# Side-chain changes in a minibinder against a DUF2325 domain-containing protein

The target was a DUF2325 domain-containing protein from Nitrosomonadaceae.

Target sequence: MTALIVGGDYTQTLKRELLAYGLRRVEHWDGRQPRFAKRPIPNSARLVVILYDFVSHSVANALKQQANKNGVPLVFCRGSTHELRRKLESMELSRLPCHRLR

Starting minibinder sequence: SVTLAEARRLLREVRAGPPGDPVARLRLLLVYHELRRQGSSAAAHQRLLREIAEAARESREARRRAQ

A model of the two together, with the target as the first chain:
Amino acid sequence: MTALIVGGDYTQTLKRELLAYGLRRVEHWDGRQPRFAKRPIPNSARLVVILYDFVSHSVANALKQQANKNGVPLVFCRGSTHELRRKLESMELSRLPCHRLR
Amino acid sequence: SVTLAEARRLLREVRAGPPGDPVARLRLLLVYHELRRQGSSAAAHQRLLREIAEAARESREARRRAQ
């Protein structure tokens, strides 16, 4: 499983935290240029983390829409490991199968 | 790339481990979303989705009670 971090300059502590959750690889995009709004999220990505202090609103929204369309979980945080952990713990399932059962 | 066998192994591992472990819960959520992206209608696939969703819900509830 691969996580994608978008934004930030120094993401090593966040990468280490995600690896501790059992992700095998962490990729990083700096997210500064407008072209990142249209850049495809890799098919290998299973989690997207947007560091919203480092990414424009338009880039963040475009990636959020792409992640949602592709069924890839996405979280927003400021870039501390404490906030990343809190955001990951608060994640919910987007579509529970129990709604399909009678 | 996640197989049904890998997902079942994760489910067993999580149920044998500490209740409410947030690392285990995240692993369940990520596997759930990956299996869902595969889009299989097979009965074994759909049952496993339900079992993983239940385990993730139980894990969140257990952590909430401990806090």
């Amino acid at each position: 499983m691969t996580a994608l971090i978008v934004g930030g300059d120094y993401t090593q502590t966040l990468k280490r935290e995600l690896l501790a959750y059992g992700l095998r690889r962490v990729e990083h995009w700096d997210g500064r240029q407008p072209r990142f709004a249209k850049r495809p999220i890799p098919n290998s990505a299973r989690l997207v983390v947007i560091l919203y202090d480092f990414v424009s609103h338009s880039v963040a929204n475009a990636l959020k829409q792409q992640a949602n369309k592709n069924g890839v979980p996405l979280v927003f945080c400021r870039g501390s490991t404490h906030e990343l952990r809190r955001k990951l713990e608060s994640m919910e399932l987007s579509r529970l199968p129990c709604h399909r059962l009678r | 790339s996640v197989t049904l066998a890998e997902a079942r192994r994760l489910l067993r591992e999580v149920r044998a481990g500490p209740p409410g472990d947030p690392v285990a819960r995240l692993r369940l959520l990520l596997v759930y979303h990956e299996l869902r992206r595969q889009g299989s209608s097979a009965a074994a696939h759909q049952r496993l989705l339900r079992e993983i969703a239940e385990a993730a819900r139980e894990s969140r509830e257990a952590r909430r009670r401990a806090q």

All structures and binding effects here are model predictions, so experiments might show something different.

## V23K

With V23K, in the binder's second helix, the design was expected to be a stronger binder. Valine had rested against target Y21, whereas the longer lysine reached both Y21 and A20. Binder L30 also gained target L47 and P73 while losing L23, and binder R37 gained contact with target N70. The added reach may have helped, and K23 entered the running best.

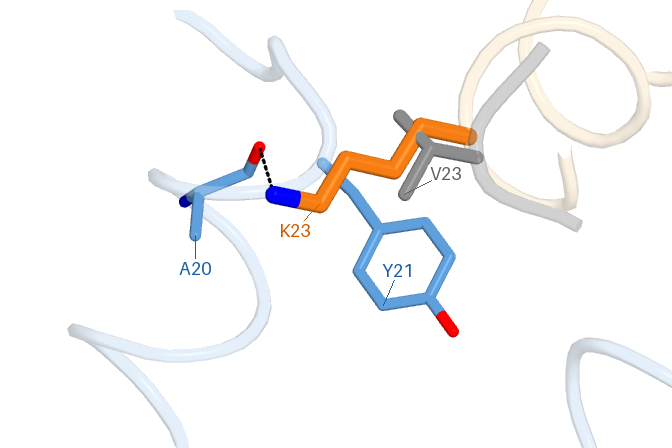
V23K beside target A20 and Y21, with the old side chain gray, the new one orange and target residues blue. Only one of the repeated predictions is pictured each time, with dashes for its possible hydrogen bonds; some don't hold up in repeat predictions, and the text doesn't count them.

## L30V

L30V, also in helix 2, gave a far poorer predicted binder than the running best. Leucine had lain against target M1, L47 and P73. Valine kept M1 and met R46 but lost the other two, suggesting that it was too short for this hydrophobic patch.

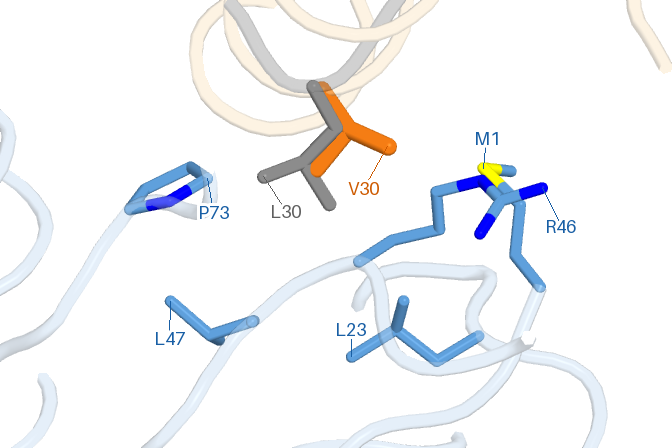
L30V with target M1, L23, R46, L47 and P73.

## R36K

Changing R36 to lysine in helix 2 left predicted binding about the same. Arginine had sat near the similarly charged target R102, while lysine only grazed target R95. Neither appeared to contribute much in this design, and R36 stayed.

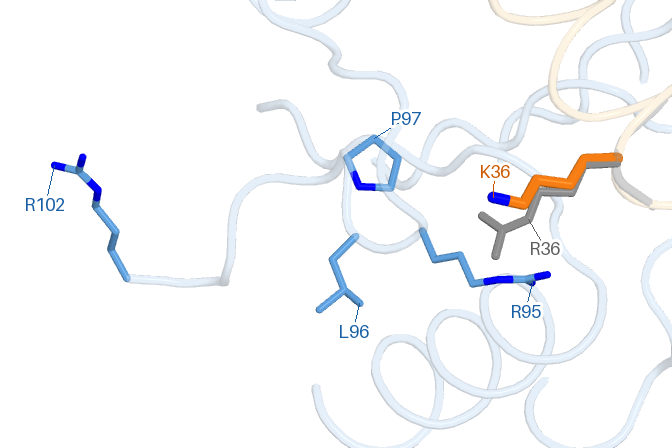
R36K near target R95, L96, P97 and R102.

## R63Y

The R63Y design, changed in helix 3, was inferior by the score. A salt bridge from arginine to target E89 became a hydrogen bond from tyrosine. The rigid ring may have suited this spot less well than a flexible chain.

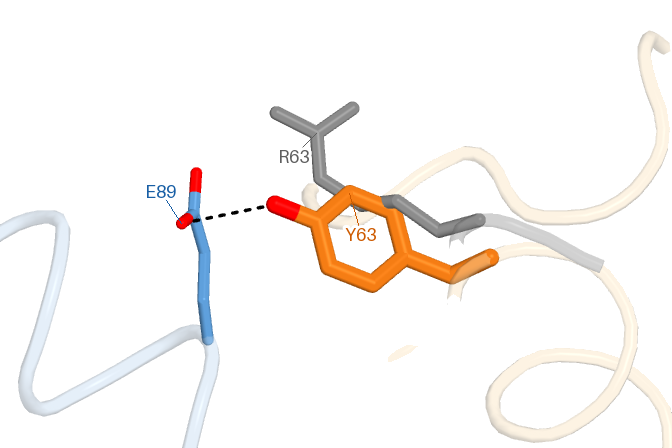
R63Y opposite target E89.

## Y32W

Y32W in helix 2 was predicted to boost binding. Both rings lay against target L93, but the larger tryptophan probably covered it more fully. Binder R36 also gained a hydrogen bond to target S94, while binder L30 lost target P73. W32 joined K23 in the running best.

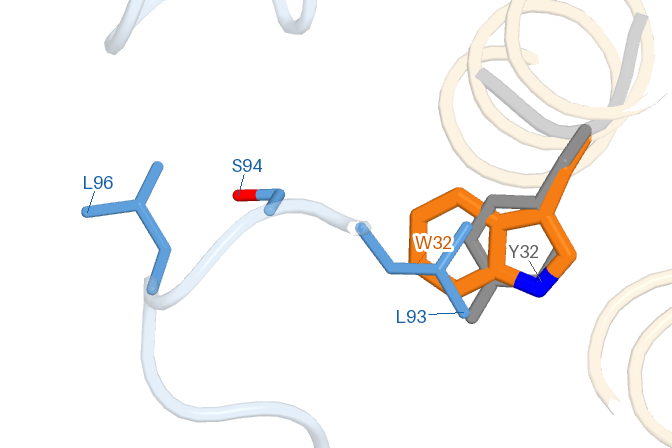
Y32W alongside target L93, S94 and L96.

## R36L

R36L was predicted to diminish binding sharply. Leucine could not form arginine's new hydrogen bond to target S94 and merely brushed C98. Binder H33 also lost target L93, and binder R37 lost target N70. Given the earlier tolerance of lysine, this position seemed to prefer a long, polar side chain.

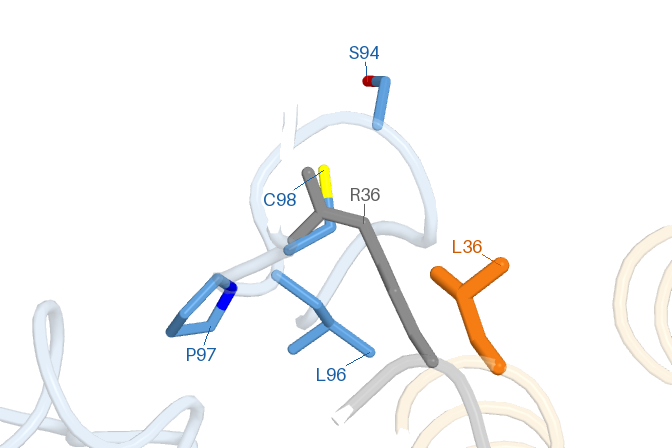
R36L with target S94, L96, P97 and C98.

## R27K

The score was essentially unchanged by R27K in helix 2. Arginine had no consistent partner, and lysine came only marginally into contact with target M1, Y21 and G22. This charge-preserving change apparently mattered little and was not kept.

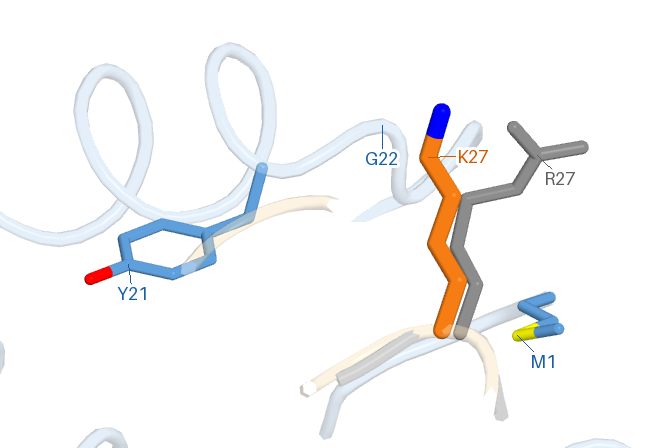
R27K near target M1, Y21 and G22.

## L30F

With L30F, the design was expected to be a much weaker binder. Leucine had contacted target M1 in the running best, but the phenylalanine design could not be placed reliably on the target. The ring may have been too bulky, although no dependable contacts were available to confirm this.

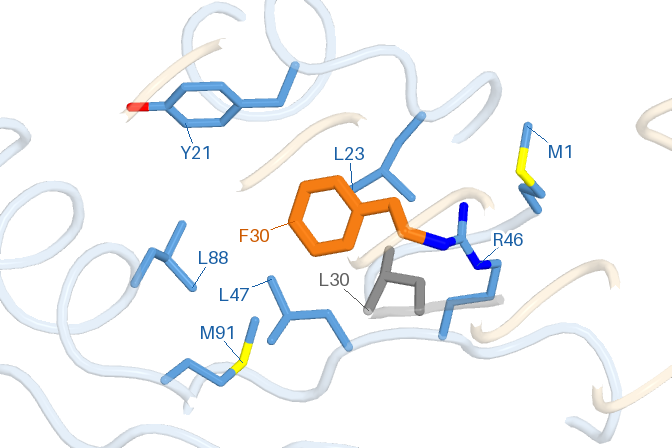
L30F among target M1, Y21, L23, R46, L47, L88 and M91.

## R37L

Changing R37 to leucine in helix 2 produced a far poorer predicted binder. Arginine had touched target N70 and lain close to the positive R46, whereas leucine touched G71. Binder H33 also lost a hydrogen bond to the target S94 backbone. Arginine's reach and polarity seemingly outweighed any repulsion from R46.

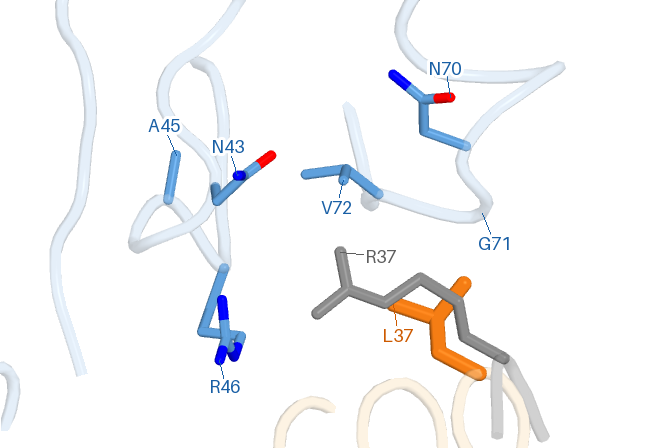
R37L with target N43, A45, R46, N70, G71 and V72.

## L30Y

L30Y was greatly inferior by the score. As with phenylalanine, leucine's contact with target M1 gave way to an uncertain binding arrangement. Together with the valine result, this suggested a site that needed leucine's length but had little room for a ring.

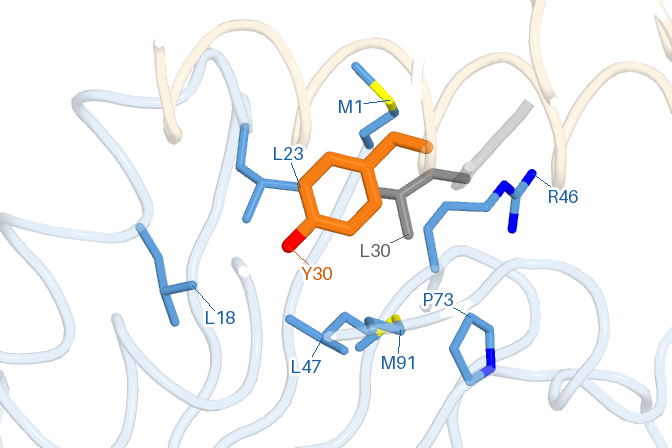
L30Y among target M1, L18, L23, R46, L47, P73 and M91.

## K23M

The K23M change was predicted to diminish binding substantially. Methionine preserved the contacts with target A20 and Y21 but lacked the hydrogen bond that lysine made to the A20 backbone in the running best. Lysine's advantage over both valine and methionine therefore probably came from its charged tip rather than length alone.

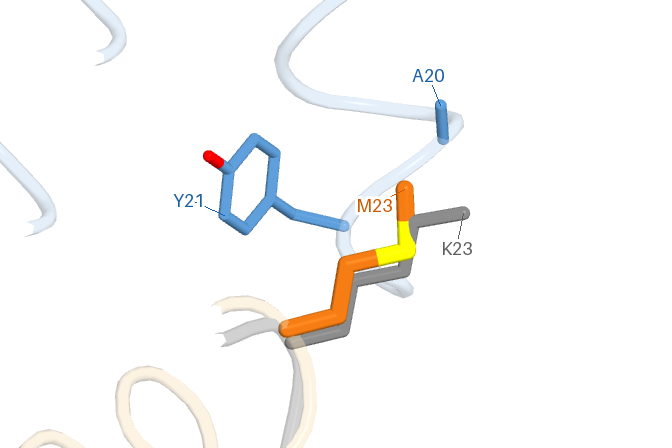
K23M beside target A20 and Y21.

## E34M

E34M in helix 2 yielded a design expected to be a far weaker binder. Glutamate had lain against target R46 and formed a salt bridge with it. With neutral methionine, the binder's placement became unreliable, which suggested that the charge pair helped to anchor the helix.

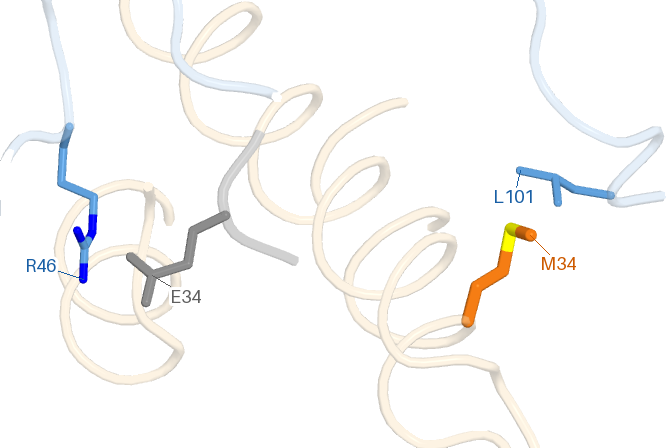
E34M laid onto the earlier design's pose, with target R46 and L101.

## R63M

R63M made little difference to predicted binding and was not carried forward. Methionine lost the salt bridge to target E89 but still rested against that residue. The charge thus appeared dispensable, and tyrosine's earlier penalty more likely reflected its shape.

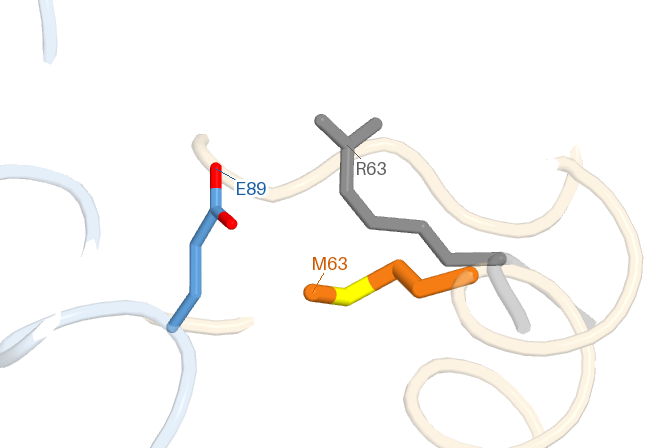
R63M opposite target E89.

## R50V

With R50V in helix 3, the design was about level with the running best by the score. Arginine had made no lasting target contact, and valine only skimmed target L101. The position appeared peripheral, and R50 remained.

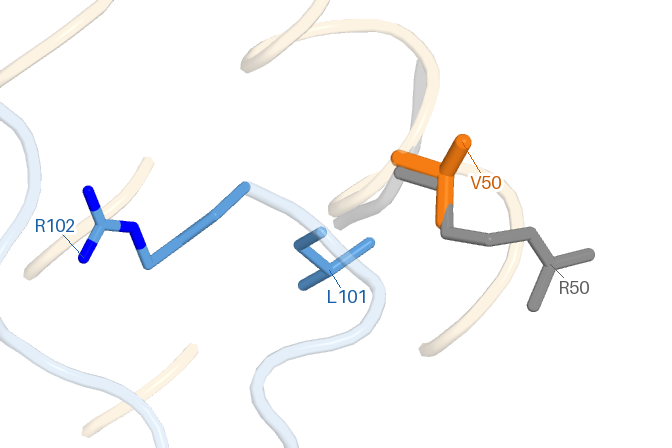
R50V near target L101 and R102.

## E34D

E34D gave a better predicted binder. Aspartate retained both the close contact and the salt bridge with target R46. Binder L30 regained target L23, while binder R37 lost target N70. The shorter acid may have let the helix settle more favorably, though the contacts did not establish why. D34 was added to the running best.

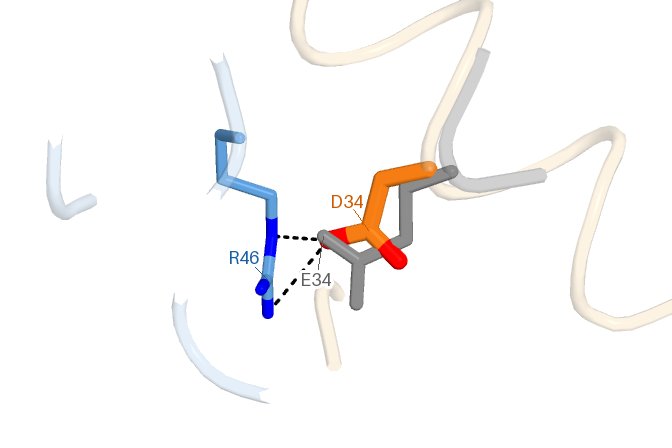
E34D facing target R46.

## R25M

The R25M design, changed in helix 2, was far inferior by the score. Arginine had donated hydrogen bonds to the backbone of target E89 and M91, whereas methionine simply leaned on E92. The binder shifted: its L26 lost target M91, and its H33 lost both target L93 and the hydrogen bond to the S94 backbone. Arginine's bonds probably held the helix in register.

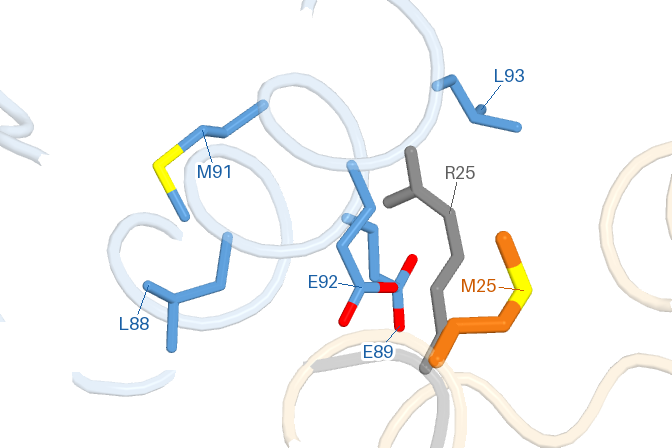
R25M with target L88, E89, M91, E92 and L93.

## The final design

The best design overall combined V23K, Y32W and E34D. It was a far better predicted binder than the starting design, and its interface was modelled with confidence.

Final minibinder sequence: SVTLAEARRLLREVRAGPPGDPKARLRLLLVWHDLRRQGSSAAAHQRLLREIAEAARESREARRRAQ

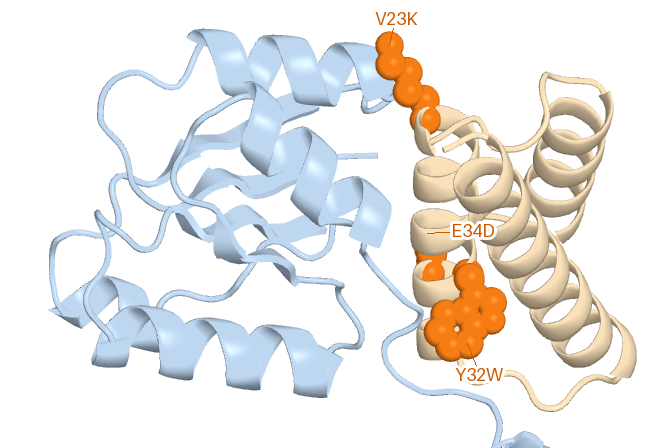
The final complex, with the target pale blue, the binder pale orange and the side chains that differ from the start as orange spheres.

## What the predictions favored

Helix 2 carried most of the interface. Its L26, L29, L30 and W32 covered a hydrophobic target surface that included M1, Y21, L23, L47, L88, M91 and L93. The predictions favored leucine at binder position 30 over smaller or aromatic residues, and tryptophan over tyrosine at position 32. Binder L26 and L29 were never varied, nor was H33, which contacted target P73, L93 and the S94 backbone.

Around this core, the predictions favored polar side chains on the binder: lysine at 23 beside target A20 and Y21, arginine at 25 for the backbone of target E89 and M91, and an acid at 34, preferably aspartate, for target R46. They also favored a long, basic residue at 36 and arginine at 37, which finally hydrogen-bonded to the target N43 backbone. In helix 3, R60 and R63 formed salt bridges with target E92 and E89, although position 63 accepted methionine. Binder positions 27 and 50 tolerated the changes tried.

The changes to avoid, according to the predictions, were valine or an aromatic ring at binder position 30, tyrosine at 63, and hydrophobic replacements for the charged residues at 23, 25, 34, 36 and 37.